Researcher: The surface this minibinder covers is mostly β-sheet, with nonpolar side chains lying among polar and charged ones. It belongs to a pyridoxamine 5'-phosphate oxidase family protein from Streptomyces.

The target sequence is MYQNGAFRALDRQESLRLLAKAPVGRVVYTRQALPAVLPVNFSLDTDTSVLLCTSPDSDLVRAIDGGVVAFEADEFHAATRSGWSVVVTGRAAVVTDQAEHERLSRDGPTSWMPLPGAVFVRIESEIVTGRELDGARGYP

The 72-residue starting binder is SSAREKIRELGREFGRKAYDQAAAVYAAILLSARIFAFFSGDYDEEEIEEEAEEEFEEPAELLRKHFEEANS

The predicted pose of the binder on its target:
């Protein structure tokens, strides 16, 4: 019989809407010739950027250095084998403007880990790619 | 024109930072494709890599433009 779980590519608006539901994503970067993956709390700041929160001592902050990064978030439900994954690629910078930092401290993402002196990183959502796997319907 | 070739070309032309950023971006794209394929039950490494390389085309162009601006 026909299986659910068919792959579906998402457009930008659909991808960002799903991304807005997840509290955690991950950034892949290279530090001193070693690949690394850092989980981060994040939120969307408008439809144009991803804001993440991390330690000021994080090697991620040094690795970004105004360059191009990719951020990935996903959510999957094992029982229905359904979910989604979104990648955002764009230029990234540490938020250094004091007024913006203060706004984000009030309204931006908060870290599940204690981060004294947390910093915010803004990734422009220049390229957004999303995929969705539809699971079985009908289970209450 | 593979992702490996594009990453190596960026590194050769613009240096270690460009190589590192391009490789990290590709890795994130590949991660997404692999996670998705794993949950779908249709895990075919060749198809996953083909999709990831196709998805890397636009990010590779963004990386190239970024580093060209830095060198101008």

Modeller: The binder lays its second and third helices across those strands. All structures and binding effects here are computed, and only experiments could confirm them. Each candidate is compared with the incumbent, the best design so far.

Researcher: What does L62R do? The binder's L62, in helix 3, rests against target V68, T89, E126 and I127.

Modeller: It is predicted to bind worse. Arginine forms a salt bridge with E126, but both it and binder V25 lose contact with T89. The charge pair probably fails to repay the loss of leucine's nonpolar fit.

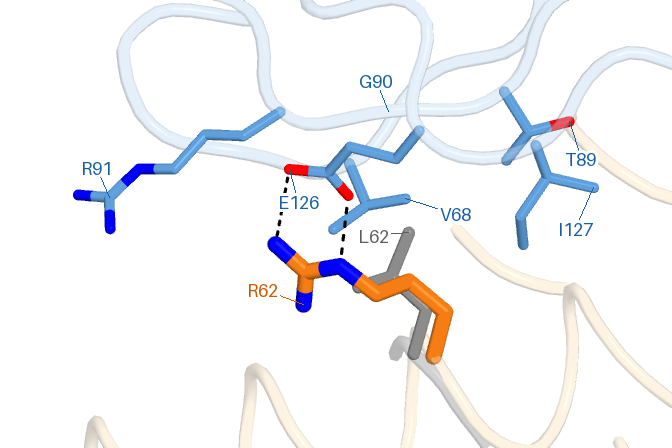
L62R among target V68, T89, E126 and I127, with the old side chain gray, the new one orange and target residues blue. Dashes in these pictures mark polar contacts in a single prediction; the text goes by what most predictions agree on, which may be fewer bonds.

Researcher: In helix 2, the binder's F36 touches target F7, F76, R131, E132 and L133. How does F36Q fare?

Modeller: It underperforms in silico. Glutamine keeps F7 and R131 and reaches target S85, but gives up F76, E132 and L133. A backbone hydrogen bond appears between binder D20 and target T30. The amide seems too polar for this largely greasy site.

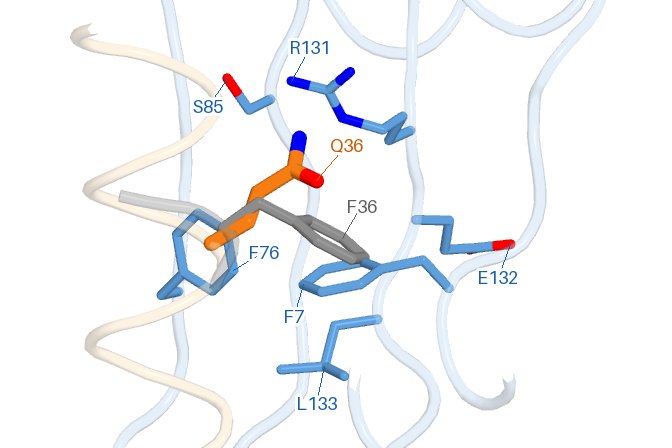
F36Q with target F7, F76, S85, R131, E132 and L133.

Researcher: And Q21L? The binder's Q21, in helix 2, lies against target G67 and hydrogen-bonds to the backbone of V68.

Modeller: Predicted binding is far weaker. The binder can no longer be placed reliably, so leucine's contacts are unknown. Its side chain cannot form that hydrogen bond, which suggests that glutamine helps fix the helix in position.

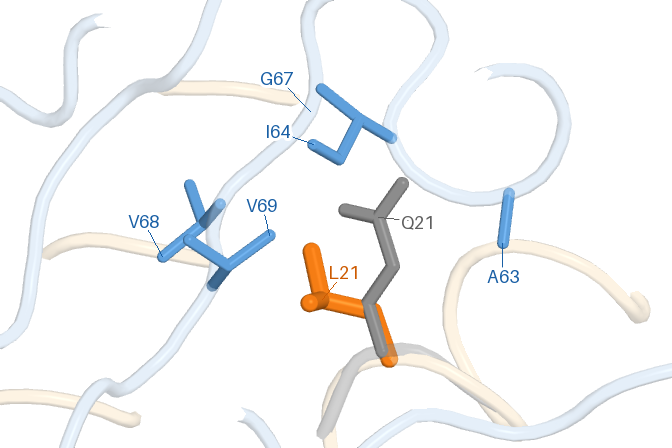
Q21L laid onto the earlier design's pose, near target G67, V68 and V69.

Researcher: What about F36M, replacing the binder's ring between target F7, F76 and the R131 to L133 stretch?

Modeller: That is a predicted gain, and it becomes the incumbent. Methionine keeps all the ring's partners and adds target W84 and S85, although binder S32 loses its hydrogen bond to R131. A flexible nonpolar chain may follow this surface better than a rigid ring, without glutamine's cost of burying an amide.

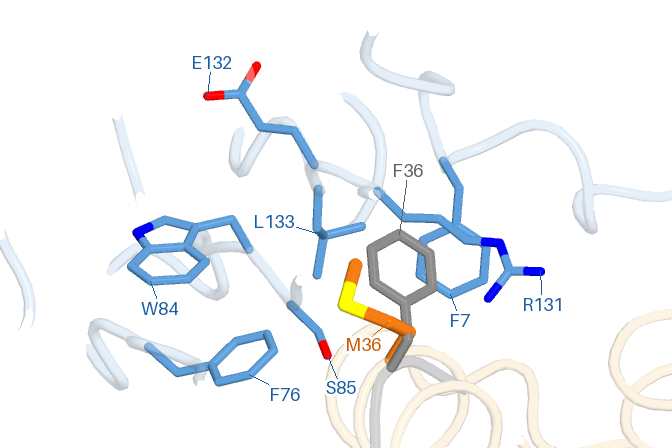
F36M amid target F7, F76, W84, S85, R131, E132 and L133.

Researcher: D44M changes a binder loop residue with no lasting target contact. What happens?

Modeller: Predicted binding is about the same, so D44 stays. Methionine finds no steady partner either, presumably because the position lies outside the interface.

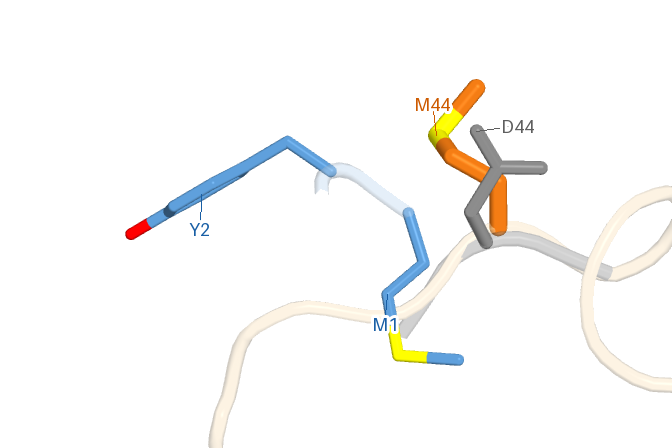
D44M with target M1 and Y2.

Researcher: The binder's V25, in helix 2, nestles against target V68, V69, A70 and T89 in the starting design. What comes of V25N?

Modeller: A large predicted loss. Asparagine hydrogen-bonds to the V68 backbone, but retains packing only with A70. An amide must shed water to enter this nonpolar patch, and the new bond probably cannot cover both that cost and the lost packing.

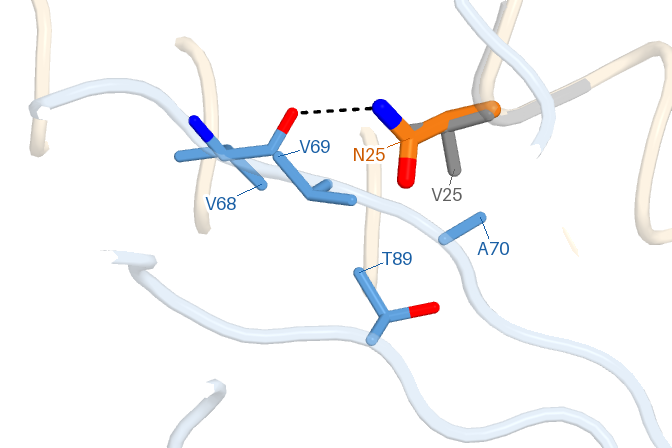
V25N against target V68, V69, A70 and T89.

Researcher: How about D20S? The binder's D20, in helix 2, leans on target T30.

Modeller: It is inferior by the score. Serine still meets T30, and binder H66 gains contact with target G67, so the contacts don't explain the loss. Aspartate's charge or reach may matter.

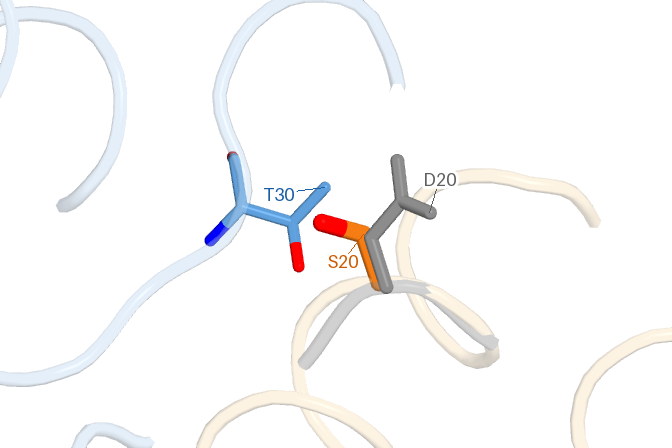
D20S beside target T30.

Researcher: In helix 3, the binder's L63 sits on target V68. What does L63F give?

Modeller: It underperforms in silico by a wide margin. Phenylalanine still touches V68, while binder H66 gains a hydrogen bond to target E126 and binder E69 loses its salt bridge with target R91. Those shifts suggest that the bulkier ring displaces this end of the helix.

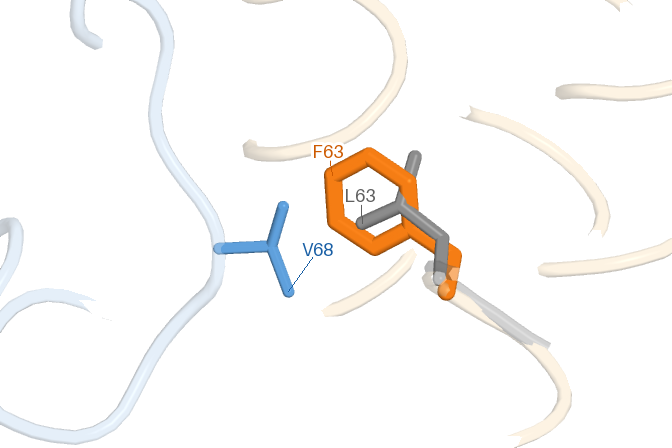
L63F beside target V68.

Researcher: And F39Y? The binder's F39, in helix 2, contacts target F76 and makes a backbone hydrogen bond to target R81.

Modeller: This candidate is superior by the score, so the incumbent now carries F36M+F39Y. Tyrosine keeps the same interactions, leaving no new contact to explain the gain. Its hydroxyl may suit a partly exposed position while the ring continues to cover F76.

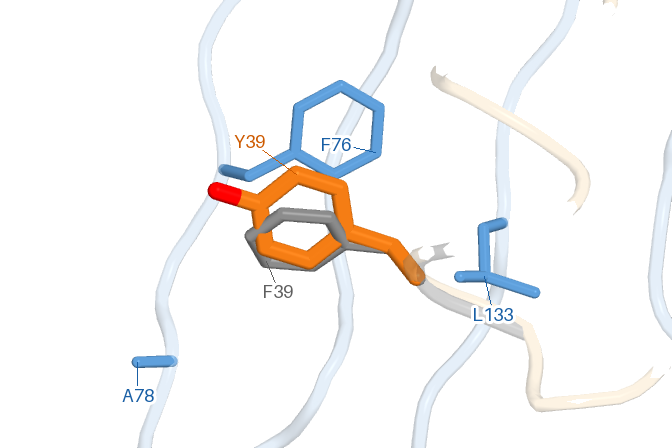
F39Y with target F76, A78 and L133.

Researcher: Does S2K matter? The binder's S2 is in a loop at the start of the chain, with no steady target partner.

Modeller: The prediction hardly moves, and serine stays. Lysine also makes no lasting contact, so its charge is probably too distant to count.

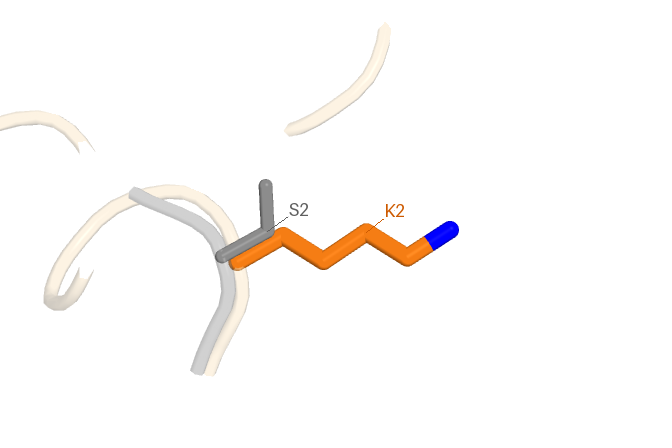
S2K, with no target residue close enough to be drawn.

Researcher: The binder's E54, in helix 3, only grazes target M1. What about E54L?

Modeller: It ties with the incumbent in silico and is not kept. Leucine has no stable target contact, and a hydrophobic side chain presumably offers little without a surface to cover.

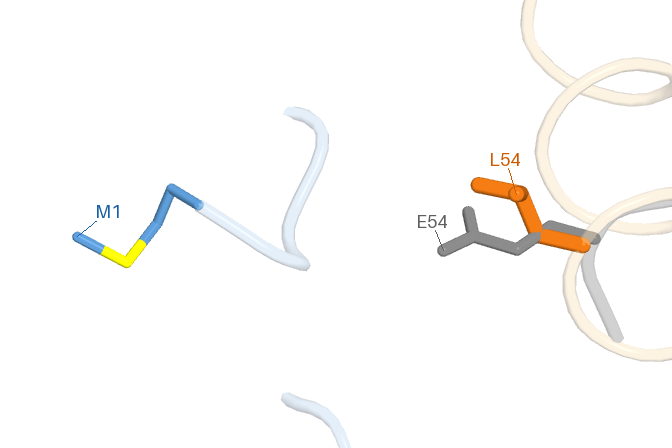
E54L near target M1.

Researcher: With Y39 in place, what does M36F do? The binder's methionine touches target F7, F76, W84, S85 and R131 through L133.

Modeller: Predicted binding is weaker, so methionine stays. The ring misses W84 and S85. Elsewhere, binder S40 loses target F7 and binder H66 picks up target G67. This agrees with the earlier comparison and supports the idea that a pliable chain fits here better.

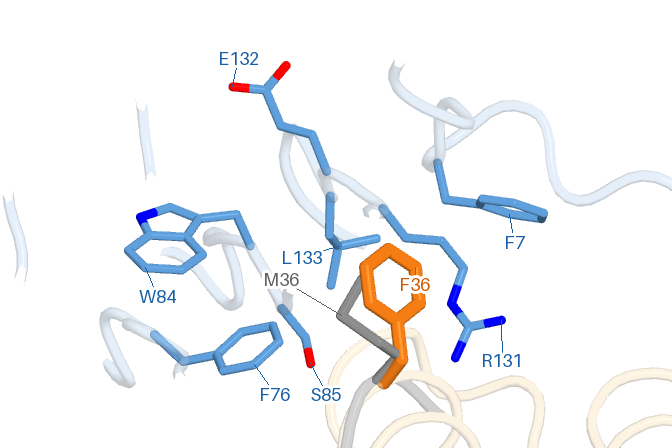
M36F amid target F7, F76, W84, S85, R131, E132 and L133.

Researcher: And A37G, where the binder's helix 2 alanine just brushes target F7?

Modeller: There is no clear predicted change, and alanine remains. Glycine makes no steady contact, and binder M36 slips away from target W84. That hints that W84 contact alone does not account for methionine's advantage.

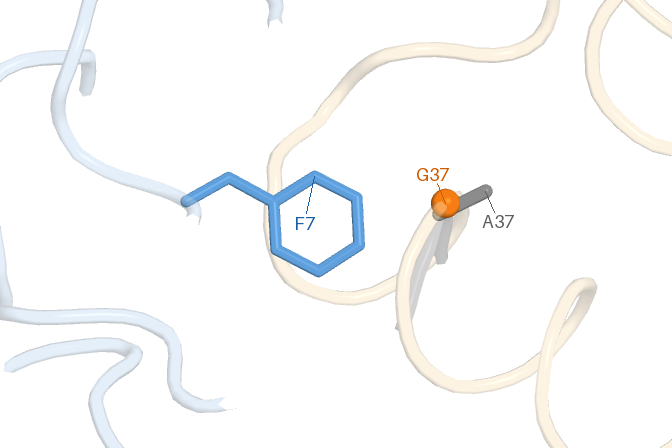
A37G near target F7.

Researcher: The binder's E51, in helix 3, has glancing contact with target M1, Y2 and R131. How does E51S compare?

Modeller: It is level by the score and is not carried forward. Serine hydrogen-bonds to R131, but that may merely offset the loss of glutamate's attraction to the positive arginine.

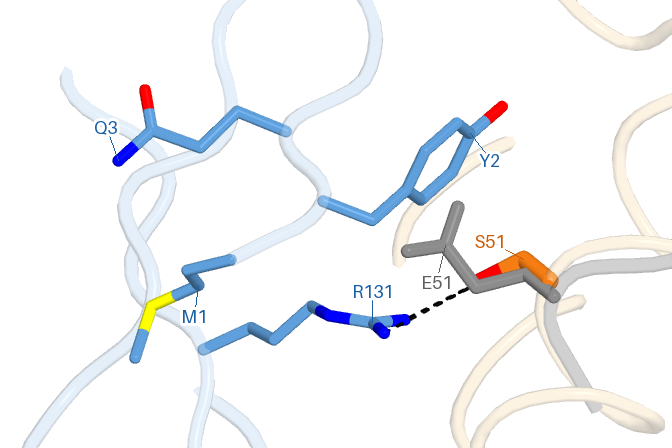
E51S with target M1, Y2, Q3 and R131.

Researcher: What about D20P, at the binder aspartate that rests on target T30?

Modeller: It is predicted to bind far worse. Proline touches target T30 and A33 and makes a backbone hydrogen bond to T30, while binder V25 loses target A70. Like serine, it removes the charge. It also lacks the backbone NH used in helical hydrogen bonding, so it may distort helix 2.

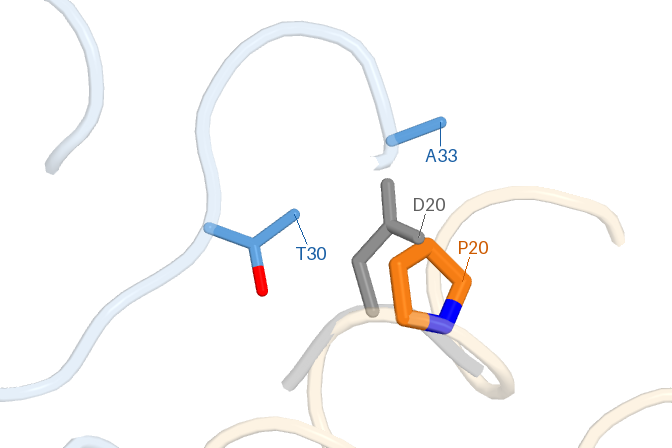
D20P beside target T30 and A33.

Researcher: In the incumbent, binder E69, late in helix 3, only just reaches target R91. What follows from E69D?

Modeller: Predicted binding is essentially unchanged, and glutamate stays. The shorter aspartate has no regular partner, suggesting that this peripheral charge pair contributes little.

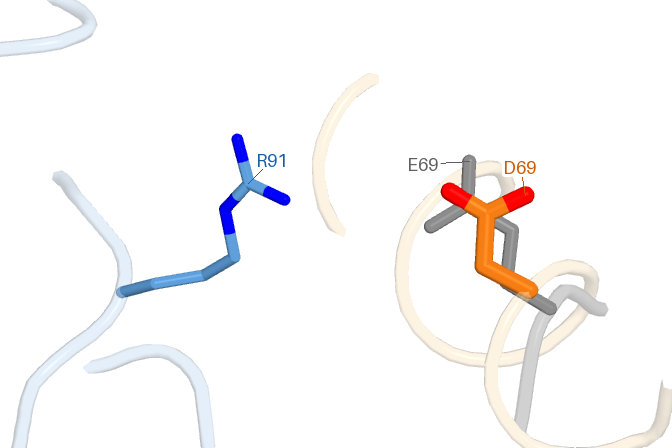
E69D near target R91.

Researcher: The binder's I29, in helix 2, makes marginal contact with target V87 and R131. How does I29F do?

Modeller: It outperforms the incumbent in silico and replaces it. Phenylalanine settles against target V87 and T129. The larger side chain probably fills space over the sheet that isoleucine leaves open, whereas the leucine at binder position 63 already reaches its partner.

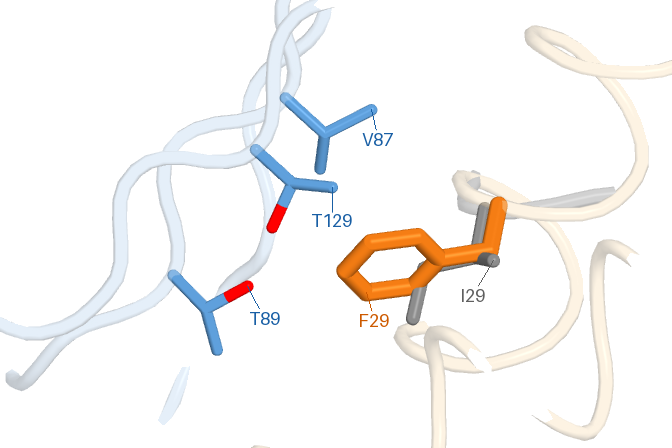
I29F over target V87, T89 and T129.

Researcher: E58K reverses a charge in binder helix 3, where glutamate lies against target I127. What is the result?

Modeller: Neither a predicted gain nor a loss, so E58 remains. Lysine only skims I127, which implies that neither this contact nor the sign of the charge is decisive.

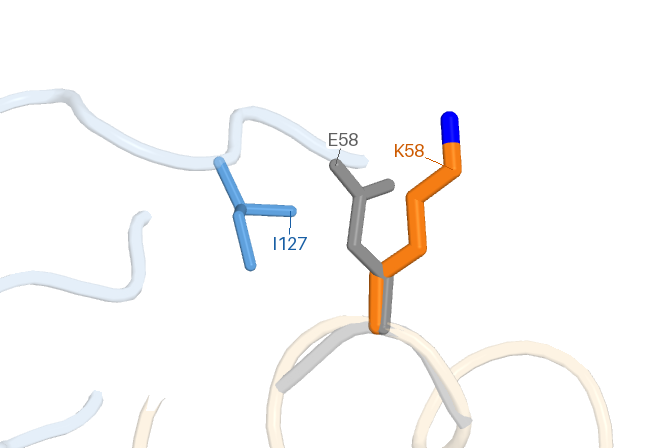
E58K beside target I127.

Researcher: And S40A? The binder's S40, in helix 2, meets target F7 and L133.

Modeller: The two are comparable in silico, and serine is retained. Alanine touches the same residues, so the hydroxyl appears dispensable.

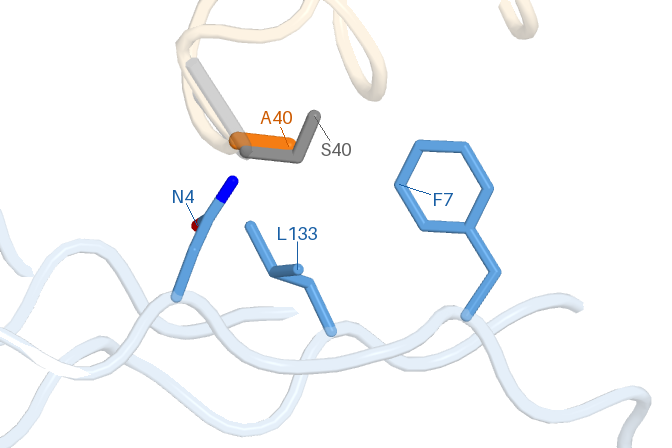
S40A with target N4, F7 and L133.

Researcher: Which design comes out best overall?

Modeller: The one carrying I29F+F36M+F39Y, which is predicted to bind far better than the start, with a confidently modelled interface. All three substitutions lie in helix 2.

Its sequence is SSAREKIRELGREFGRKAYDQAAAVYAAFLLSARIMAFYSGDYDEEEIEEEAEEEFEEPAELLRKHFEEANS

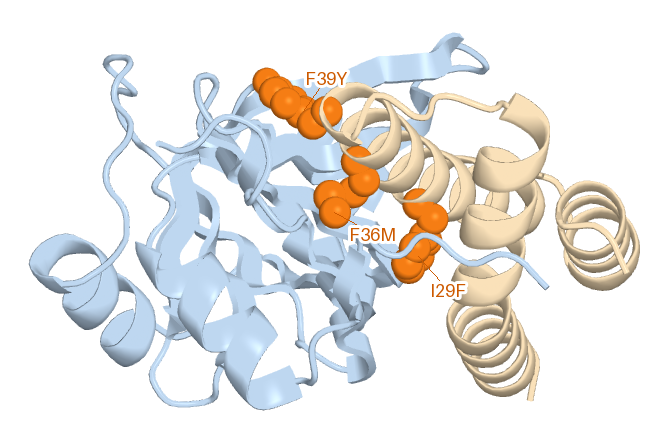
The whole final complex, with the target pale blue, the binder pale orange and the side chains changed by I29F+F36M+F39Y as orange spheres.

Researcher: So what does this target want from a binder?

Modeller: The predictions favor a helix 2 that covers the sheet with well-fitted, mostly nonpolar side chains. That means valine at binder position 25 over target V68 to A70, phenylalanine at 29 over V87 and T129, flexible methionine at 36 among F7, F76, S85 and L133, and tyrosine at 39 against F76. They also favor two polar binder residues: Q21, bonded to the target's V68 backbone, and D20, beside target T30. In helix 3 they favor leucines at 62, by target T89 and I127, and at 63, on target V68.

Binder S32 and E55 make polar links to target R131 in the model, though no substitution tests their worth. The changes in loops and at the rim make little predicted difference. What the predictions disfavor is a polar replacement at binder position 25, 36 or 62, a bulky ring at 63, loss of the amide at 21, and serine or especially proline at 20. In these candidates, a new hydrogen bond or salt bridge does not make up for lost nonpolar packing.